The nanobody covers a patch of Pseudomonas thioredoxin 1 made of a strand, the loop that follows it and a helix near the C-terminus. This surface mixes hydrophobic side chains with acidic ones.

Target sequence: MGVANTVIHDLNEYQRILKEHPLVIVLFTSPSCSACLGADKKFNAVAEKYAGRVKSLLLDPSQTPRIDEVDGTPTLLVYEKGDRVEILHGIGAPDEQQNLLECVFSDYAP

Starting nanobody: EVQLVESGGGLVQAGGSLRLSCVASGITLSGLPLAWYRQPPGNERDWVATIRRTTLLYADSVKGRFTVSRDNAKNTLYLQMNSLEPEDTATYYCWDYNHDIWGQGTLVTVSS

Predicted starting complex, target first:
């Protein structure tokens, strides 16, 4: 399963996932976030193409322990070998999001 | 202190061209995902263009007329606007996805 719509209650579990996978991409969204409308479907669609190469997580910050620099939604984080290598404070306007997400995934997992 | 400063706006007749600049200080723009947005009078900000790494993305309304580019030596993001239409009238902003920072904007007025 390339994308998990998962609840992670424990920061140690979050860190364990980062250690277990060479490449992890996380999108934080929330049901109350108007800018997130449709972002979960777009993220899931793109992430499915990279199943097995990218560990993809779709998380709600209200259901997740506090992660540094996640101050709003949507927020995208990229981790390589447990290190955060990119943060996006927003994944763009609705008509931009699909293409931007595809560029992010393809850049790390060509 | 990180700052983005837009310039190059002005009054231009329909069909004309302008080049906007966004100069950064306190950060190096090379490799950063950056965007241009615009806010027409009395309206919300609309996405115009994004540059990320080697990828260029454009809103349909400007595709073919506008070109986003970056000059790393000058730490500057550009927006070349050609075949301007009155509907392009707006305050144009540059935005840095990584640092969540906006510039102050530069006004473009396109007269018929």
């Amino acid at each position: 399963m390339g994308v998990a719509n998962t609840v992670i209650h424990d920061l140690n579990e979050y860190q364990r996932i980062l250690k277990e996978h060479p490449l992890v991409i996380v999108l934080f969204t929330s049901p109350s976030c108007s800018a997130c409308l449709g972002a979960d479907k777009k993220f899931n669609a793109v992430a499915e193409k990279y199943a097995g190469r990218v560990k993809s997580l779709l998380l709600d910050p209200s259901q997740t322990p506090r992660i540094d620099e996640v101050d709003g939604t949507p927020t995208l984080l990229v981790y390589e070998k447990g290190d955060r290598v990119e943060i996006l404070h927003g994944i763009g306007a609705p008509d931009e999001q699909q293409n931007l997400l595809e560029c992010v995934f393809s850049d790390y997992a060509p | 202190e990180v700052q983005l400063v837009e310039s190059g706006g002005g009054l231009v007749q329909a069909g004309g061209s302008l080049r906007l600049s966004c100069v950064a200080s306190g950060i190096t723009l090379s490799g950063l995902p950056l965007a241009w947005y615009r806010q027409p009078p009395g309206n919300e900000r609309d996405w115009v263009a994004t540059i990320r790494r080697t990828t260029l993305l454009y809103a349909d309304s400007v595709k073919g007329r506008f070109t986003v580019s970056r000059d790393n030596a000058k730490n500057t993001l550009y927006l070349q606007m050609n075949s301007l239409e009155p509907e392009d009238t707006a305050t144009y902003y540059c935005w840095d996805y990584n640092h969540d920072i906006w510039g102050q904007g530069t006004l473009v007025t396109v007269s018929s």

On the target, the strand runs from Glu86 to His89, the loop from Gly90 to Ala93, and the helical stretch from Asp95 to Tyr108. Numbering is sequential along each chain, not by an antibody scheme. Every structure here is predicted, and every verdict on binding is computed from those models rather than measured. All edits are in the nanobody, and each variant is compared with the reference, the best design so far, initially the starting nanobody.

What does Y97H+N98I+D100L do in CDR3? Tyr97 packs against target Leu88 and Leu100, hydrogen-bonds to Glu96 and pairs backbones with His89, which Asn98 and Asp100 also touch. Predicted binding is greatly reduced, and no reliable pose emerges. The three edits cannot be separated, though histidine would offer the leucines less hydrophobic surface.

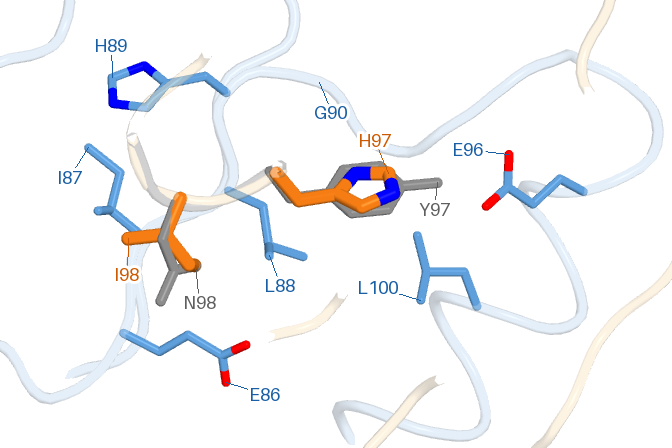
Y97H and N98I near target Leu88, His89 and Glu96, with old side chains gray, new ones orange and target residues blue. Each close-up shows one of several predicted models, with close polar atoms joined by dashes; some don't hold up in repeat predictions, and the text doesn't count them.

How does T50R+W95S+Y97H fare? Besides Tyr97, it replaces CDR2's Thr50, hydrogen-bonded to target Glu96, and CDR3's Trp95, which rests against target His89. It scores far below the reference, with no dependable placement. Arginine could complement Glu96 but may be too long here, while serine gives up a large aromatic face.

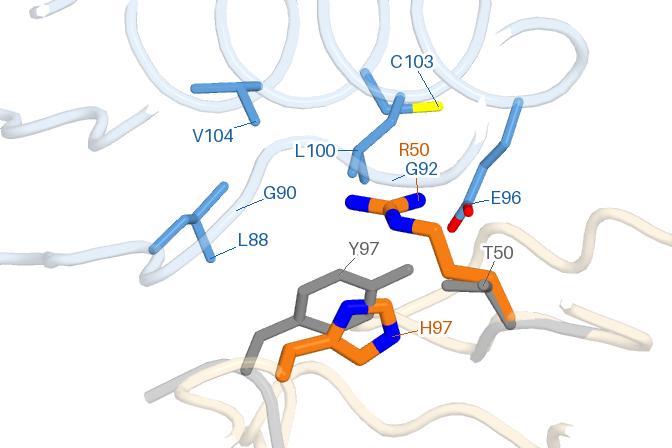
Y97H and T50R near target Leu88, Glu96 and Leu100.

What follows from R52I+L57R+Y97F? In CDR2, Arg52 forms salt bridges with target Glu86 and Asp107, and Leu57 lies against target Asn99 and Leu100; Tyr97 bonds to Glu96. The combination is predicted to be strongly deleterious, leaving the pose uncertain. Lost salt bridges, a charge beside a leucine and the missing tyrosine hydroxyl are all plausible causes.

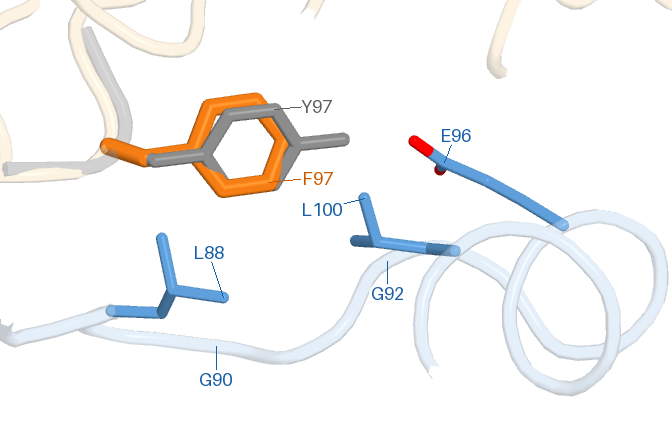
Y97F near target Leu88, Glu96 and Leu100.

What about P33E+R53Y+Y97I? Along with Tyr97, it changes CDR1's Pro33, which touches target Leu88, and CDR2's Arg53, salt-bridged to target Asp107 and hydrogen-bonded to Tyr108. Predicted binding is sharply reduced, and the model settles on no clear complex. Adding an acid and removing a base may suit this acidic surface poorly, but the lost tyrosine could matter as much.

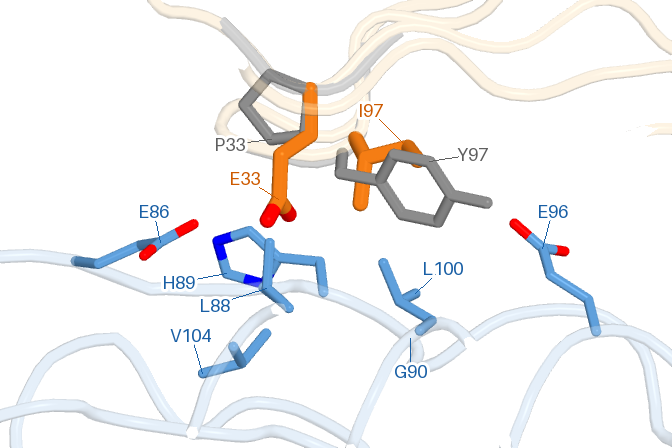
Y97I and P33E near target Glu86, Leu88 and Leu100.

What happens with R52N alone? Beyond its two salt bridges, Arg52 bonds to the backbone of target Cys103 and leans on Val104. The variant scores far below the reference and lacks a trustworthy pose. Short, neutral asparagine presumably cannot span the target's strand and helix to satisfy both acids.

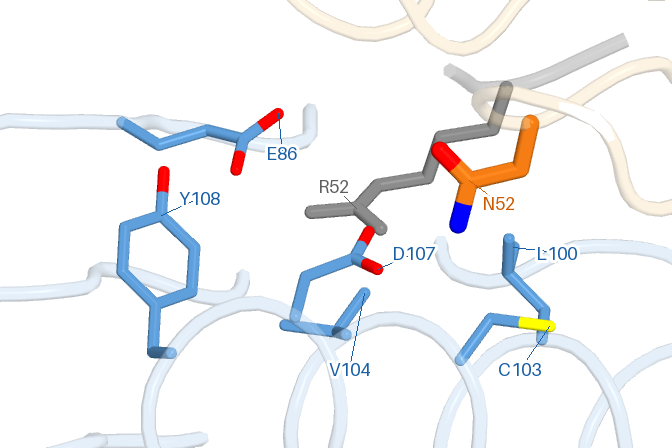
R52N near target Glu86, Val104 and Asp107.

Where does T50I+R53K+D100E land? Thr50, Arg53 and Asp100 contact target Glu96, Asp107 and His89, respectively. Predicted binding is heavily reduced, with no convincing pose. Two edits preserve charge, so suspicion falls on isoleucine, which has no hydroxyl for Glu96, although it is not tested alone.

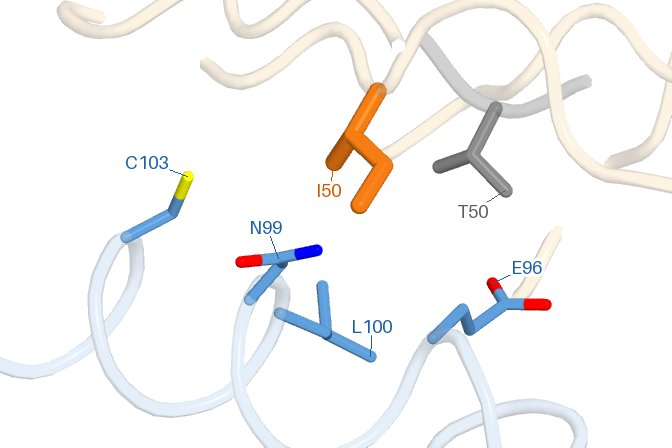
T50I near target Glu96 and Leu100.

What is the effect of T54E+H99N? Thr54 in CDR2 has no consistent partner, and His99 in CDR3 only grazes target His89. The pair is predicted to be neutral and is not kept. Glu54 stays free and Asn99 remains marginal, suggesting that neither position contributes much here.

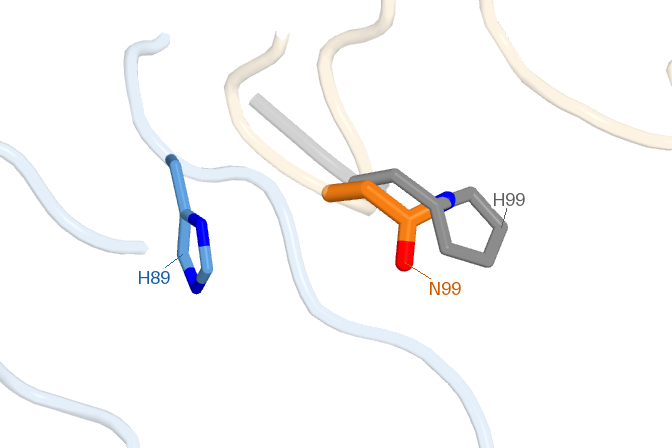
H99N near target His89.

How does CDR2 respond to T50N+R53Q+T55L? Thr50 bonds to target Glu96, Arg53 pairs with Asp107, and Thr55 sits against Cys103. This variant scores well below the reference, by a large margin, and cannot be placed reliably. Altered hydrogen-bond geometry, lost charge or added bulk could each be responsible.

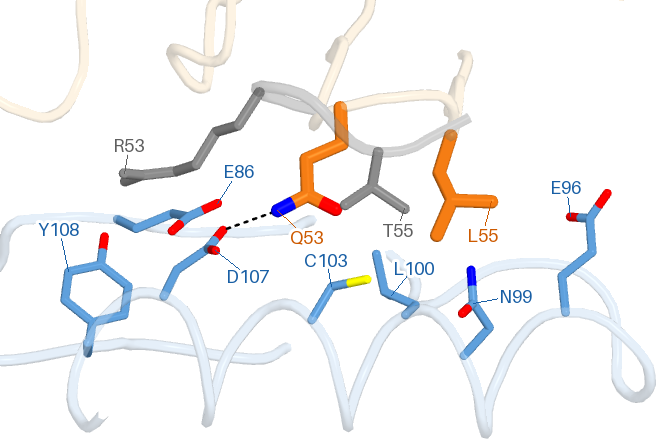
R53Q and T55L near target Cys103, Asp107 and Tyr108.

What comes of W95Q+N98P? Trp95 packs against target His89, and the backbone of Asn98 hydrogen-bonds to it. The edits are predicted to be severely deleterious, and no firm pose results. Proline lacks an amide hydrogen and restricts the backbone, so it may distort CDR3 just as the aromatic ring is lost.

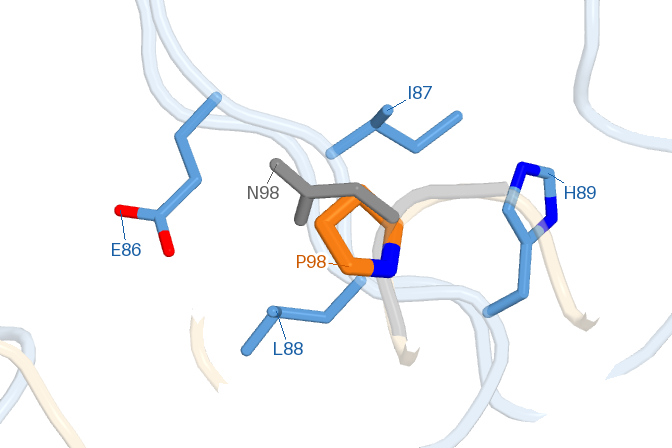
N98P near target Ile87, Leu88 and His89.

How does P33E+T50N+Y97S compare? Pro33 touches target Leu88, Thr50 bonds to Glu96, and Tyr97 reaches both. Predicted binding is much reduced, with the placement unresolved. Serine keeps a hydroxyl but probably cannot deliver it as far as tyrosine does; the other edits may contribute too.

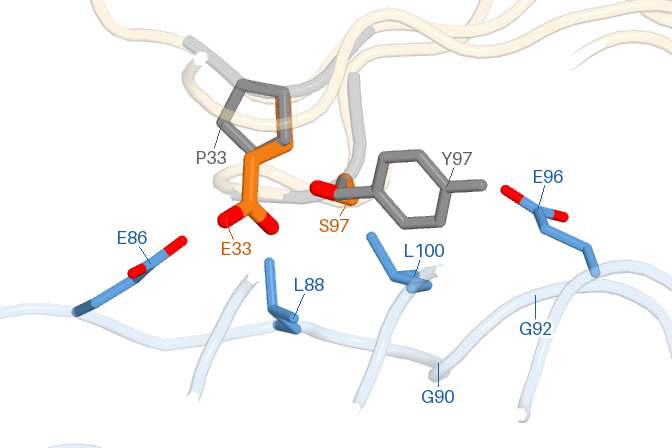
Y97S and P33E near target Leu88, Glu96 and Leu100.

What does Y97Q do by itself? Tyr97 combines packing on the two target leucines with a bond to Glu96. The variant scores far below the reference and yields no credible pose. Glutamine can hydrogen-bond but has no ring, which suggests that polarity alone is insufficient.

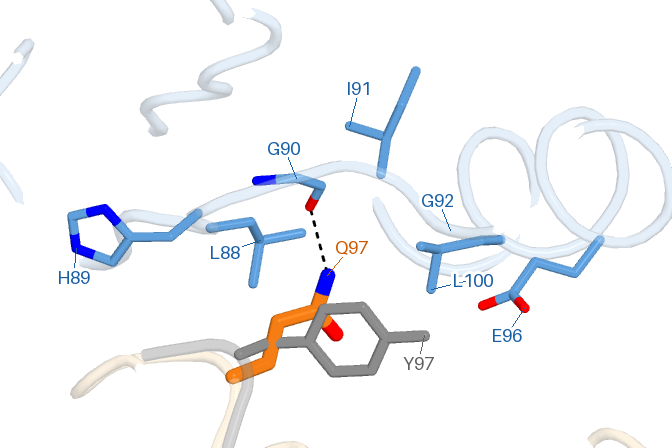
Y97Q near target Leu88, Glu96 and Leu100.

What results from T55H+H99N? Thr55 rests on target Cys103, while His99 brushes target His89. Predicted binding is improved, and this variant becomes the reference. His55 keeps the Cys103 contact and adds a hydrogen bond to target Asp107; the nanobody's Leu57 also reaches Cys103, while its Pro33 loosens from Leu88. Asn99 stays peripheral and appeared in a neutral variant earlier, so His55 is the likelier cause.

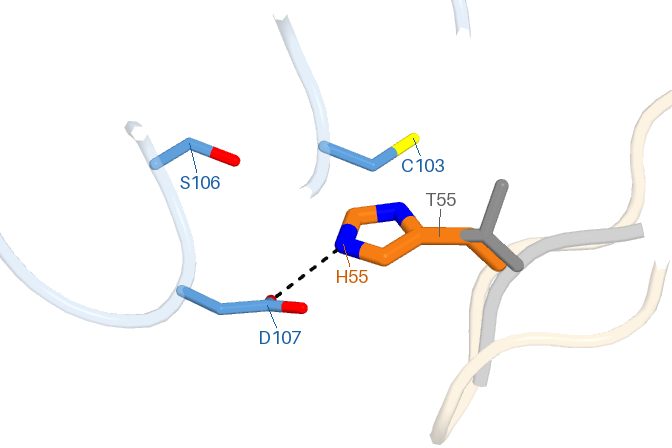
T55H near target Cys103, Ser106 and Asp107.

How does H55G+N99S perform? His55 engages target Cys103 and Asp107, whereas Asn99 hardly meets target His89. The pair is predicted to be strongly deleterious. Gly55 makes no lasting contact, and Ser99 remains marginal. The nanobody's Arg53 loses its salt bridge, although Thr54 picks up Asp107 and Arg52 reaches target Leu100. Removing the side chain at 55 probably loosens CDR2 from the helix.

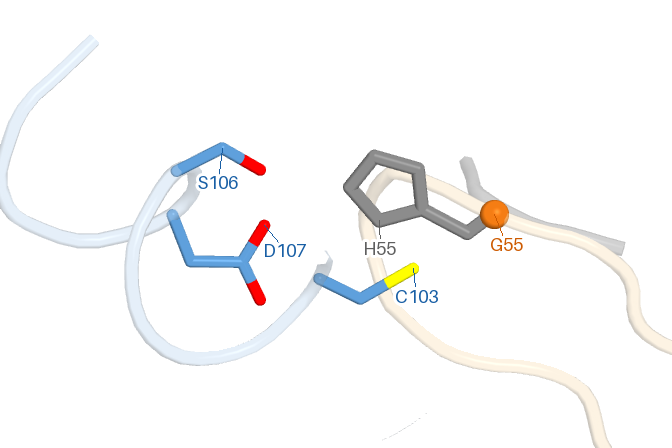
H55G near target Cys103, Ser106 and Asp107.

What about L57I+N98T+D100V? Leu57 covers target Asn99, Leu100 and Cys103, while Asn98 and Asp100 contact target His89. Predicted binding is essentially unchanged, so the reference stays. Ile57 keeps Asn99 and Leu100, Val100 packs on His89, and Thr98 loses the backbone bond. The nanobody's Trp95 slips off His89 as its Trp47 gains target Ala93. Retained hydrophobic packing may explain the tolerance.

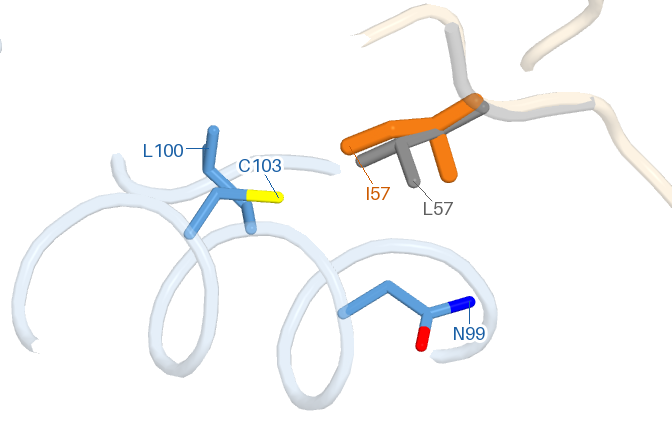
L57I near target Asn99, Leu100 and Cys103.

What does Y97L bring? In this reference, Tyr97 lies against target Leu88, Glu96 and Leu100 and keeps its hydrogen bonds. The variant scores far lower, without a secure pose. Taken with Y97Q, this suggests that the site needs tyrosine's ring and polar tip together.

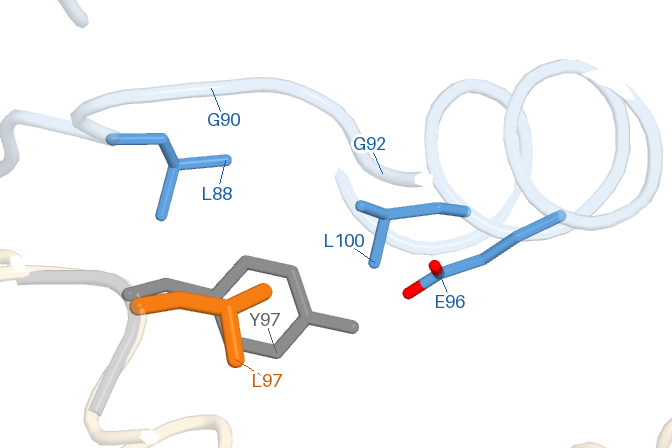
Y97L near target Leu88, Glu96 and Leu100.

What is the effect of L57S? Leu57 packs against three residues of the target helix. Predicted binding is greatly reduced. Ser57 has no stable partner, and both Arg53's salt bridge and Asn98's backbone bond to the target disappear. Since isoleucine is tolerated, hydrophobic bulk here probably helps seat the nanobody.

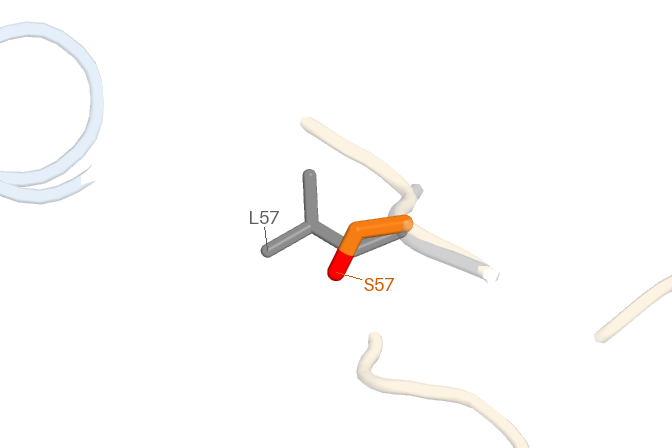
L57S, with no target residue close enough to be drawn.

How does P33T fare? Pro33 now only skims target Glu86 and Leu88. The edit is predicted to be beneficial and enters the reference. Thr33 lightly touches those two and Leu100. Elsewhere, Trp47 gains target Ala93, Tyr97 gains Gly92, and Asn98 bonds to Glu86. Replacing rigid proline may let neighbouring loops settle more closely.

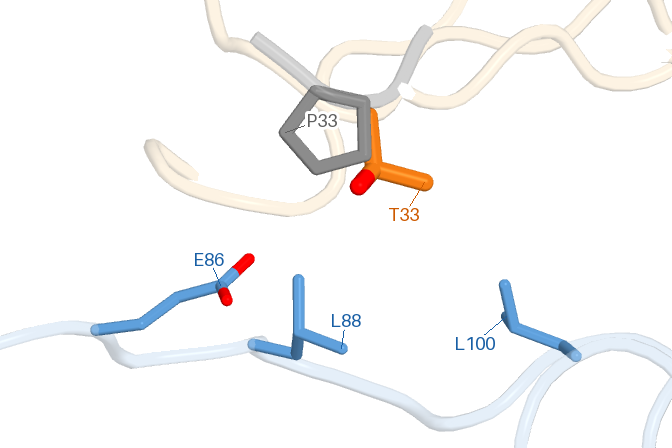
P33T near target Glu86, Leu88 and Leu100.

What follows from S30R+L32D+D100G? Ser30 and Leu32 in CDR1 have no regular target contact, while Asp100 packs on target His89. The variant scores above the reference and replaces it. Arg30 and Asp32 stay off the interface, and Gly100 only brushes His89. The contacts do not explain the gain, and no single edit can be credited.

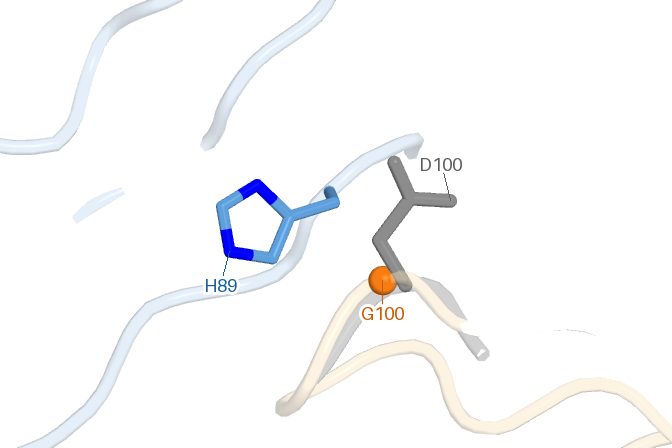
D100G near target His89.

What happens with R53H? Arg53 packs against target Asp107 and forms a salt bridge with it. Predicted binding is about unchanged, and the edit is not carried forward. His53 makes only faint contact with Asp107. That bridge seems dispensable in this background, perhaps because the reference's Arg52 and His55 already engage the same acid.

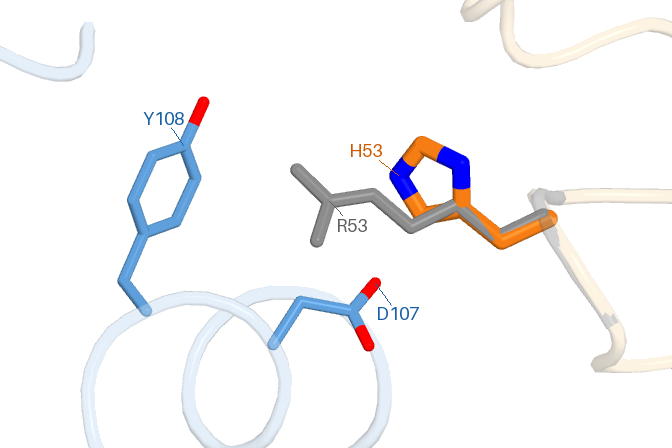
R53H near target Asp107 and Tyr108.

The best design overall carries S30R+L32D+P33T+T55H+H99N+D100G. It scores far above the starting nanobody, with a confidently predicted interface.

Final nanobody: EVQLVESGGGLVQAGGSLRLSCVASGITLRGDTLAWYRQPPGNERDWVATIRRTHLLYADSVKGRFTVSRDNAKNTLYLQMNSLEPEDTATYYCWDYNNGIWGQGTLVTVSS

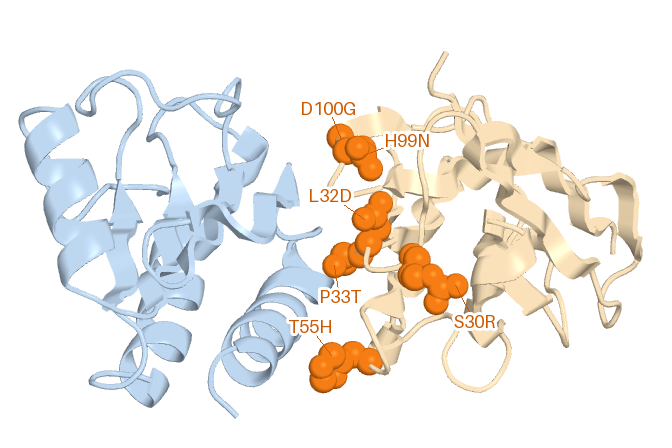
The final complex, with the target pale blue, the nanobody pale orange and side chains that differ from the start as orange spheres.

The predictions favor a binder that grips both strand and helix, covering their hydrophobic side chains while supplying partners for the acids. Tyrosine at nanobody position 97 packs on target Leu88 and Leu100, pairs backbones with His89 and bonds to Glu96, as do the side chains of the nanobody's Tyr37, Trp47 and Thr50 with that same glutamate. Position 52 favors a long, positive arginine between target Glu86 and Asp107. Against the helix, position 57 suits leucine or isoleucine, and position 55 suits a histidine that touches Cys103 and bonds to Asp107.

Nanobody positions 53, 54, 99 and 100 appear more permissive, and threonine is preferred over proline at 33. The models argue against replacing Tyr97 or Arg52, shrinking 57 to serine and, probably, stripping 55 to glycine. Thr50 and Trp95 are also best retained, though they are only ever changed alongside other edits.